# Editing a minibinder against Marinospirillum DNA polymerase V

This site on DNA polymerase V from Marinospirillum poses a mixed chemical problem. Its strands offer backbone groups that need hydrogen-bond partners, and its aromatic side chains lie close to charged ones. A binder has to cover nonpolar surface while compensating any polar group that it takes away from water.

Target sequence, possibly a single domain: MTIDQTFKAQQRQPRGYEESPVASGFPSPAAGYEGAVLSLDQHLVPRPSATYFCRVAGDAMTAAGIHDGDLLVVDASLTPTHDQVVVAILFGEFVVRRLQVQGHKRWLVAESVQQSPPPMDVSRHETDSLFWGVVTWVLHRP

Starting minibinder, 71 residues: SIEDMSLEELARELRAEPRFAPLFEIMLRQLERGRRGDIDQVLPAGMPPEELRRAVRLMEQFQRQFAEERQ

Predicted structure:
């Protein structure tokens, strides 16, 4: 049994049925371990070996509900498709953009509520060298 | 401890972990070029909690010390 399997098995929380719904704030040794396991729930991370957690810096995607300090769940095994939010590598840096595809053309589009750079035409970029992965979840801490 | 490690020691620790090495190389290129992207931390899923916490501390210390020593 690998550490990943043990970690995922603890997500089941067999004693959670007997406790109050607000027990997530209740301090206990089991709750501490289960709390860490719950943040990596199988629903959010179905394929851990292909999944990465990325912390957002800045405001490039605020109109898409992605804010500075948010945690992205990124699946690197997925091939990006139209209208998905992706993590890409441009000019040696990670960027978060919406992929827009029309015919043989495709663009990476920033979606800030205030100011966005122009869409970048990436029709001639190689997919495997451009895209890191597809953003499947955004985790926002209030 | 981690706070006393040199940049070289921190890089060695990050490169020794197979789940981090490729991520560290991308982040290092970003730091060396002085560019700021939209992602300031990347961690592989499925790590044991204690290994994840250590990796976060190593990466954060590297970034902090890199900024200080680049001056």
């Amino acid at each position: 049994m690998t550490i990943d399997q043990t970690f995922k098995a603890q997500q089941r929380q067999p004693r959670g049925y007997e406790e109050s719904p607000v027990a997530s704030g209740f301090p206990s040794p089991a709750a501490g371990y289960e709390g860490a396991v719950l943040s990596l729930d199988q629903h959010l991370v179905p394929r851990p070996s292909a999944t990465y957690f990325c912390r957002v810096a800045g405001d490039a995607m605020t109109a898409a509900g992605i804010h500075d300090g948010d945690l992205l769940v990124v699946d690197a095994s997925l091939t990006p498709t139209h209208d998905q939010v992706v993590v890409a590598i441009l000019f040696g840096e990670f960027v978060v953009r919406r992929l827009q595809v029309q015919g043989h053309k495709r663009w990476l589009v920033a979606e800030s509520v205030q100011q966005s750079p122009p869409p970048m035409d990436v029709s001639r970029h190689e997919t495997d060298s451009l895209f890191w992965g597809v953003v499947t979840w955004v985790l926002h801490r209030p | 401890s981690i706070e006393d490690m040199s940049l070289e020691e921190l890089a060695r620790e990050l490169r020794a972990e197979p789940r981090f090495a490729p991520l560290f190389e991308i982040m290092l290129r970003q730091l060396e070029r002085g560019r700021r992207g939209d992602i300031d931390q990347v961690l592989p899923a499925g790590m044991p909690p204690e290994e994840l916490r250590r990796a976060v501390r190593l990466m954060e210390q590297f970034q902090r010390q890199f900024a200080e020593e680049r001056q």

All structures and outcomes here are computed predictions, and none is an experimental measurement. A script chooses the edits, and each step applies them to the running best, initially the starting design. Edited residues always belong to the binder.

## Step 1: Asp38Asn, Asp40Leu, Gln41Arg

In the binder's loop, Asp38 forms a salt bridge with target Arg97 and hydrogen-bonds to the target's Val96 backbone. In its strand, Asp40 forms a salt bridge with target Arg55, against which Gln41 also rests. The variant is far less likely to bind, by the model, and is dropped. No reliable pose emerges, plausibly because two acidic partners for target arginines are gone.

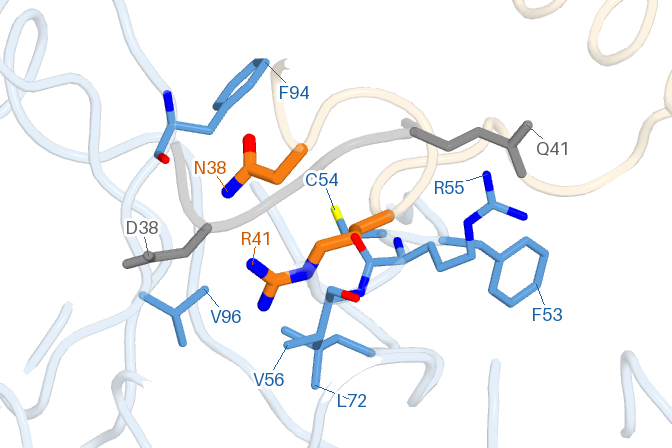
Asp38Asn and Gln41Arg overlaid on the earlier pose near target Arg55 and Val96, with old side chains gray, new ones orange and target residues blue. In every panel, a dashed line is a polar contact in that particular model; some don't hold up in repeat predictions, and the text doesn't count them.

## Step 2: Asp38His, Val42Ile, Pro48Arg

Asp38 pairs with target Arg97, strand residue Val42 touches target Tyr52, Cys54 and Phe94, and the binder's loop residue Pro48 has no lasting contact. Together, the edits are predicted to diminish binding sharply. The binder's placement becomes uncertain, and either the lost carboxylate or crowding at position 42 could be responsible.

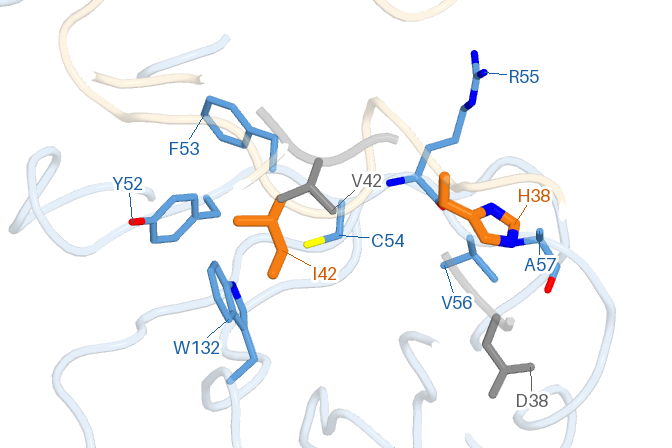
Asp38His and Val42Ile on the earlier pose, near target Tyr52, Cys54 and Ala57.

## Step 3: Asp38Tyr, Ala45Asp

Besides its polar bonds, Asp38 fits against target Val95 and Val96. Ala45, just past the binder's strand, touches target Pro48, Thr51 and Phe53. This variant is predicted to bind much more weakly and has no dependable pose. Tyrosine cannot replace the salt bridge, and the new aspartate may suit its largely nonpolar surroundings poorly.

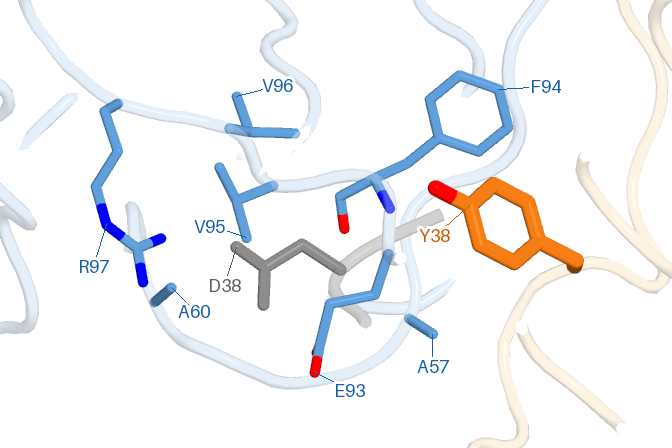
Asp38Tyr on the earlier pose, near target Val95, Val96 and Arg97.

## Step 4: Met27Asn, Gln41Ser

Met27, in the binder's second helix, leans on target Phe94, and Gln41 on target Arg55. Predicted binding is about the same, so the running best stays. The pose shifts and Asn27 has no stable contact, but Ser41 keeps the backbone hydrogen bond to target Arg55. Neither original side chain appears essential.

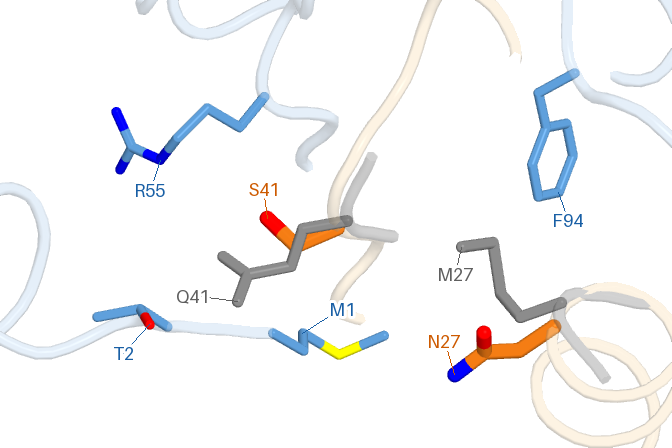
Gln41Ser and Met27Asn with target Arg55 and Phe94.

## Step 5: Met27Ala, Pro49Met

Met27 touches target Phe94, whereas Pro49, in the third helix, has no regular partner. By the model, the variant is about as likely to bind, and it is not kept. Neither new residue holds a contact, again suggesting that the methionine contributes little.

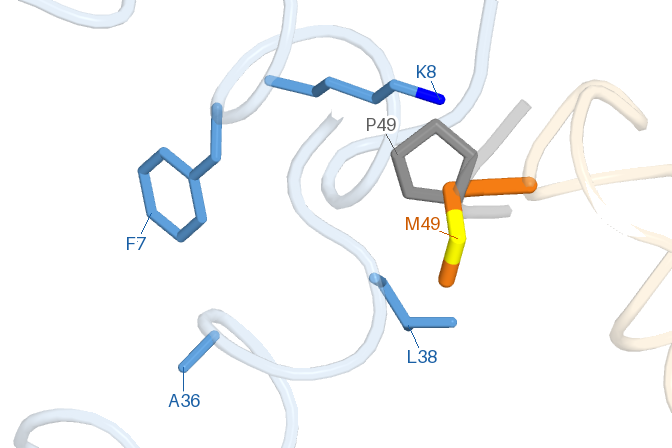
Pro49Met with target Phe7, Lys8, Ala36 and Leu38.

## Step 6: Ile39Met, Pro44Leu

Loop residue Ile39 nestles among target Cys54, Phe94 and Val96, while Pro44 ends the binder's strand against target Tyr52. The pair is predicted to diminish binding greatly, leaving no trustworthy pose. Both replacements are hydrophobic, so the loss probably reflects side-chain shape or backbone rigidity.

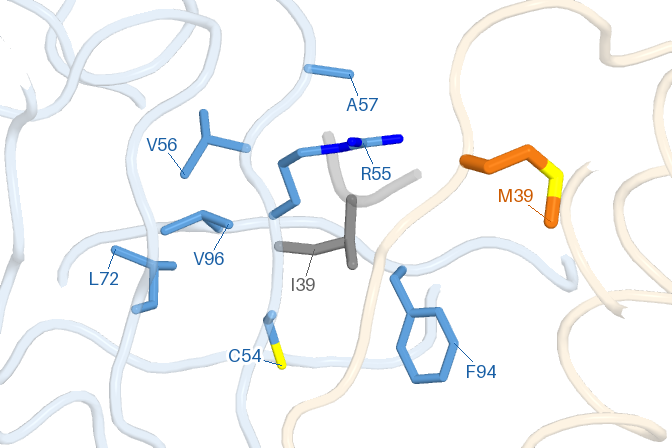
Ile39Met on the earlier pose, among target Cys54, Phe94 and Val96.

## Step 7: Met27Gln, Gln41Ala

Met27 and Gln41 lie against target Phe94 and Arg55, respectively. Modelled binding is essentially unchanged, as is the running best. Gln27 finds no steady partner, while Ala41 retains both packing and backbone bonding with target Arg55. Strand pairing uses main-chain atoms, which may explain this tolerance.

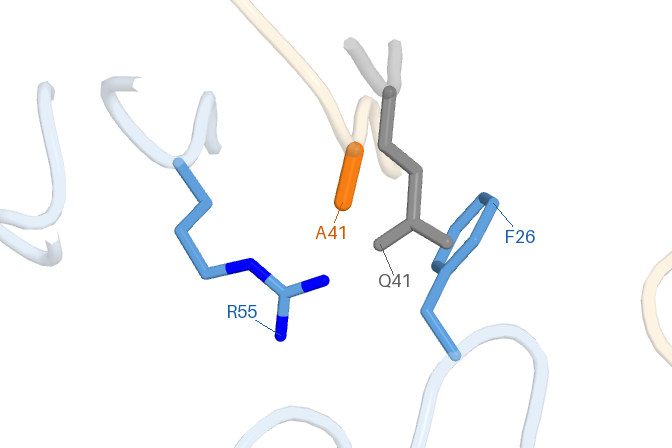
Gln41Ala with target Phe26 and Arg55.

## Step 8: Arg35Glu, Ile39His, Gln41Lys

Loop residue Arg35 forms a salt bridge with target Glu93, Ile39 covers the nonpolar patch around target Phe94, and Gln41 meets target Arg55. The model finds this variant far less likely to bind and cannot place it reliably. Charge repulsion at positions 35 and 41 could contribute, as could a polar ring on that patch.

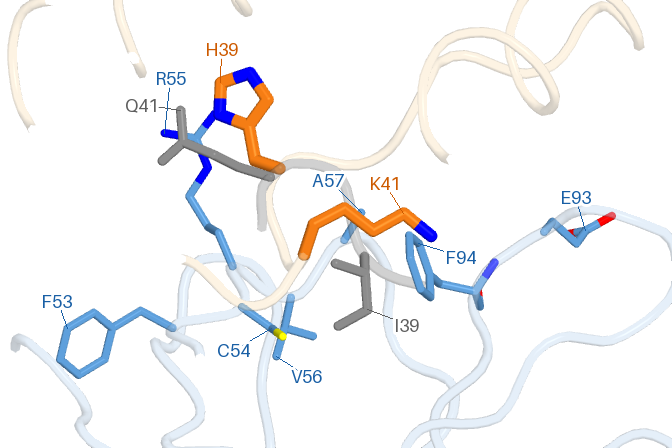
Ile39His and Gln41Lys on the earlier pose, near target Cys54, Arg55 and Phe94.

## Step 9: Arg33Val, Gln41Asp

Arg33, in the second helix, touches target Phe91 and hydrogen-bonds to its backbone, while Gln41 rests on target Arg55. Predicted binding holds roughly level, and the edits are not adopted. Val33 disengages and binder Gln30 loses its contacts with target Glu93 and Phe94, but Asp41 keeps its backbone bond. These helix contacts seem dispensable here.

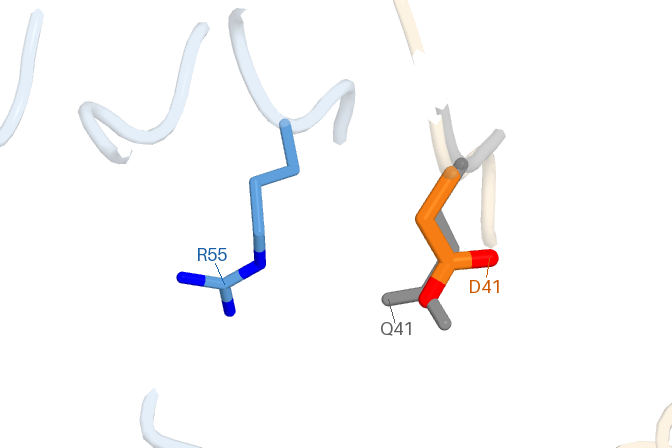
Gln41Asp beside target Arg55.

## Step 10: Arg35Lys, Asp38Phe, Val42Leu

Arg35 and Asp38 pair with target Glu93 and Arg97, and Val42 sits against target Tyr52, Cys54 and Phe94. The variant is predicted to bind far more weakly, with no convincing pose. Lysine preserves the positive charge, so the missing aspartate and the bulkier leucine are the likelier causes.

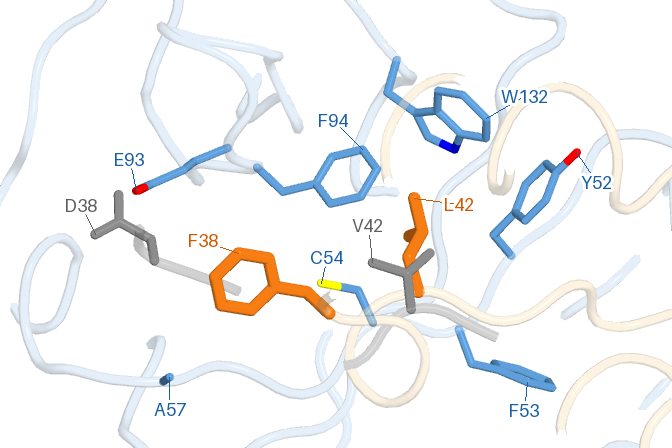
Val42Leu and Asp38Phe with target Tyr52, Cys54, Ala57 and Phe94.

## Step 11: Arg33Leu, Ile39Met, Leu43Gly

Arg33 contacts target Phe91, Ile39 meets target Cys54, Phe94 and Val96, and Leu43 pairs its backbone with target Phe53. The edits are predicted to diminish binding severely, and the pose is unresolved. Methionine may fit the patch poorly, or flexible glycine may loosen the binder's strand.

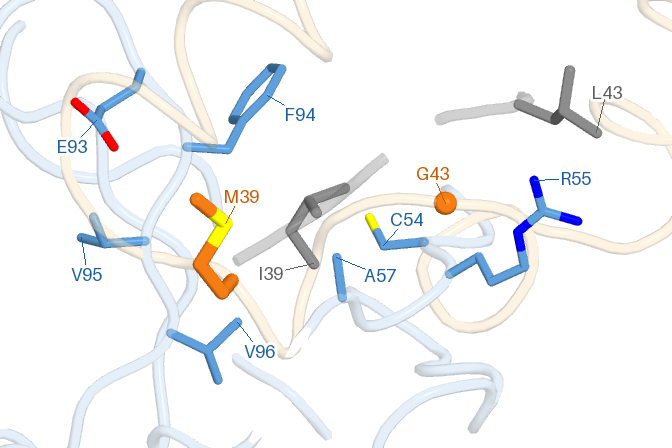
Ile39Met and Leu43Gly on the earlier pose, with target Cys54, Phe94 and Val96.

## Step 12: Arg36Met, Gly46Leu

Both residues sit in loops: Arg36 grazes target Ala57, Gly58 and Glu93, and Gly46 brushes target Pro48. The variant is much less likely to bind, by the model, and lacks a credible pose. Such faint contacts do not explain so large a loss.

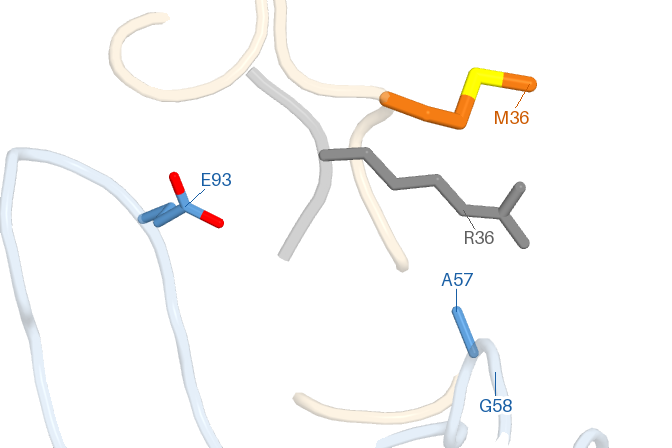
Arg36Met on the earlier pose, near target Ala57, Gly58 and Glu93.

## Step 13: Pro22Glu, Met27Gln

In the second helix, Pro22 has no persistent contact and Met27 touches target Phe94. Predicted binding scarcely moves, so the starting design remains the running best. Glu22 reaches target Trp132 while Gln27 lets go of target Phe94, changes that may be minor or may offset each other.

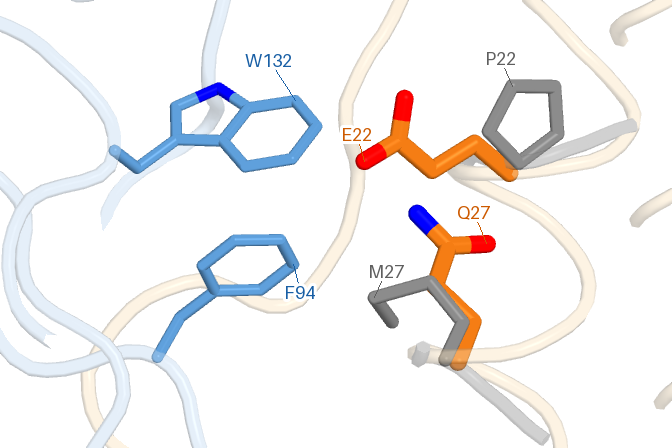
Pro22Glu and Met27Gln with target Phe94 and Trp132.

## Step 14: Gln41Trp, Leu43Val, Leu52Gln

Gln41 contacts only target Arg55, Leu43 bonds to target Phe53 through the backbone, and Leu52, in the third helix, has no stable contact. This variant is predicted to bind more tightly and becomes the running best.

Trp41 spreads over target Phe53, Arg55 and Leu71, and binder Val43 and Gln52 also close around that phenylalanine. Binder Gly46 gains a backbone bond to target Pro48, while Asp40 trades its salt bridge with target Arg55 for packing. Burying more nonpolar surface with the strand pairing intact probably helps, though no single edit can be credited.

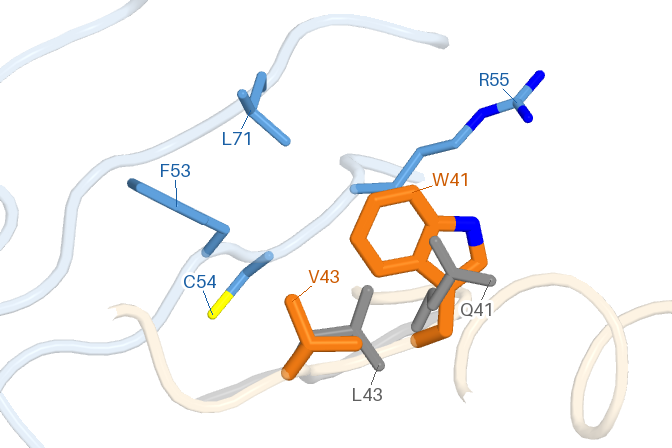
Gln41Trp and Leu43Val with target Phe53, Arg55 and Leu71.

## Step 15: Gly37Trp, Trp41Asp

Loop residue Gly37 lightly touches target Ala57, Glu93 and Phe94, and Trp41 covers target Phe53, Arg55 and Leu71. The variant is predicted to bind much more weakly and is discarded. It has no reliable pose. Aspartate gives up the aromatic packing but is tolerated in step 9, so a bulky ring in the loop may add to the damage.

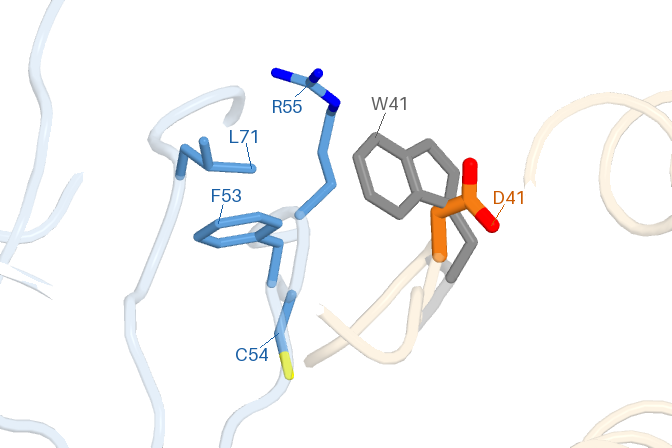
Trp41Asp with target Phe53, Arg55 and Leu71.

## Step 16: Arg33Glu, Asp40Tyr, Ala45Gly

Arg33 bonds to the backbone of target Phe91, Asp40 lies against target Arg55 and Ala57, and Ala45 against target Thr51 and Phe53. The variant is less likely to bind, by the model, and is set aside.

Tyr40 adds packing and a hydrogen bond to target Asp68, but binder Arg36 loses the salt bridge it makes to that residue in the running best. Glu33 only skims target Phe91, whose backbone now bonds to binder Arg35. Gly45 keeps its backbone bond but loses its packing. The losses apparently outweigh the gains.

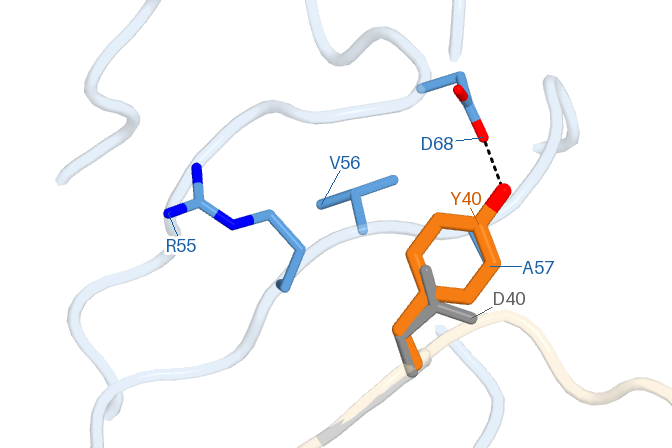
Asp40Tyr with target Arg55, Val56, Ala57 and Asp68.

## Step 17: Leu23Ile, Val42Ala

Leu23, in the second helix, touches target Tyr52 and Trp132. Val42 currently meets both, along with target Cys54 and Phe94. The edits are predicted to boost binding and are carried forward. Ile23 keeps the same partners, while Ala42 retains only target Cys54 and Trp132. The contacts alone do not explain the gain, though a smaller side chain may let helix and strand settle more comfortably.

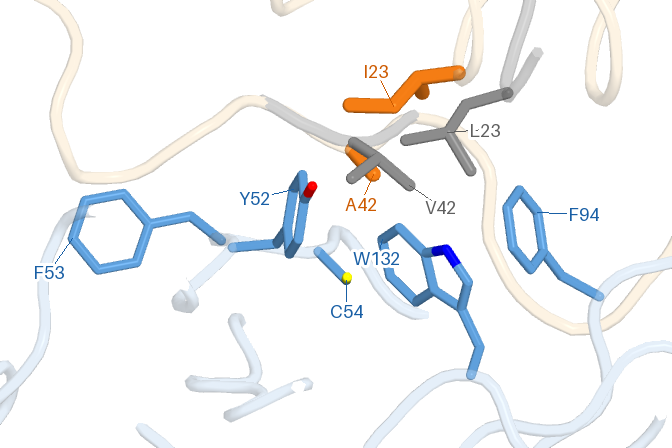
Val42Ala and Leu23Ile with target Tyr52, Cys54, Phe94 and Trp132.

## Step 18: Met27Gln, Gly46Ile

Met27 rests on target Phe94, and Gly46 makes a backbone hydrogen bond with target Pro48. The variant is more likely to bind, by the model, and becomes the running best. Ile46 exchanges that bond for packing against target Pro48 and Ser49, Gln27 stays on target Phe94, and binder Trp41 also reaches target Cys54. Since earlier variants carrying Met27Gln are neutral, isoleucine is the likelier contributor, although it is not tested alone.

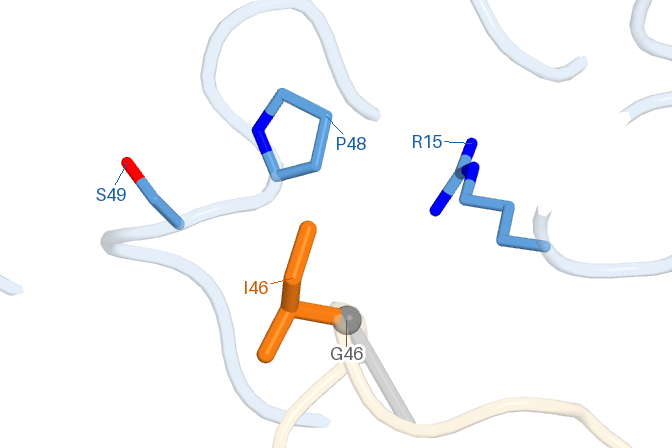
Gly46Ile near target Pro48 and Ser49, with the old binder laid onto the new pose.

## Step 19: Arg33Tyr, Ile46Trp, Arg53Leu

Arg33 bonds to the backbone of target Phe91, Ile46 touches target Pro48 and Ser49, and Arg53, in the third helix, has no lasting contact. The variant is predicted to bind more weakly and is not kept. Trp46 additionally reaches target Ala50 and Tyr52, while Tyr33 and Leu53 hold no contact. The ring may be too bulky, or removing two arginines may cost more than the extra packing returns.

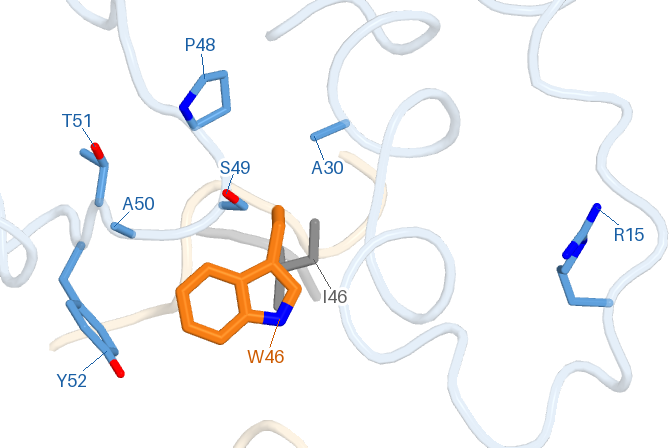
Ile46Trp with target Pro48, Ser49, Ala50 and Tyr52.

## The resulting design

The best design overall comes from step 18 and carries Leu23Ile, Met27Gln, Gln41Trp, Val42Ala, Leu43Val, Gly46Ile and Leu52Gln. By the model, it is far more likely to bind than the starting design.

Final sequence: SIEDMSLEELARELRAEPRFAPIFEIQLRQLERGRRGDIDWAVPAIMPPEEQRRAVRLMEQFQRQFAEERQ

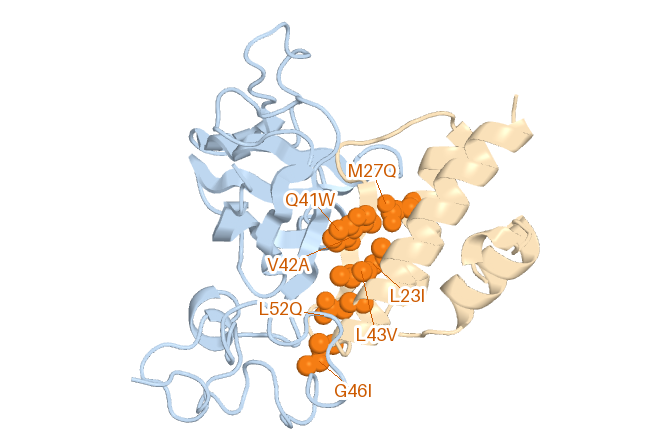
The whole final complex, with the target pale blue, the binder pale orange and side chains that differ from the start as orange spheres.

## What this target wants from a binder

The predictions favor backbone pairing between binder residues 40 to 45 and target Thr51, Phe53 and Arg55, surrounded by fitted nonpolar packing. On the binder, the favored combination is a large aromatic at 41, a small residue at 42, valine at 43 and glutamine at 52 beside target Phe53, and isoleucines at 23 and 46. Position 27 is permissive.

In the binder's loop, they favor keeping Asp38 opposite target Arg97, Ile39 against target Cys54, Phe94 and Val96, and arginines at 35 and 36 facing target Glu93 and Asp68. Every variant that alters binder positions 35 to 39 is predicted to bind far more weakly, although each carries other edits too. With the same caveat, the predictions argue against enlarging position 42, placing glycine at 43 or 45, or adding bulk at 40 or 46 merely to touch more of the target.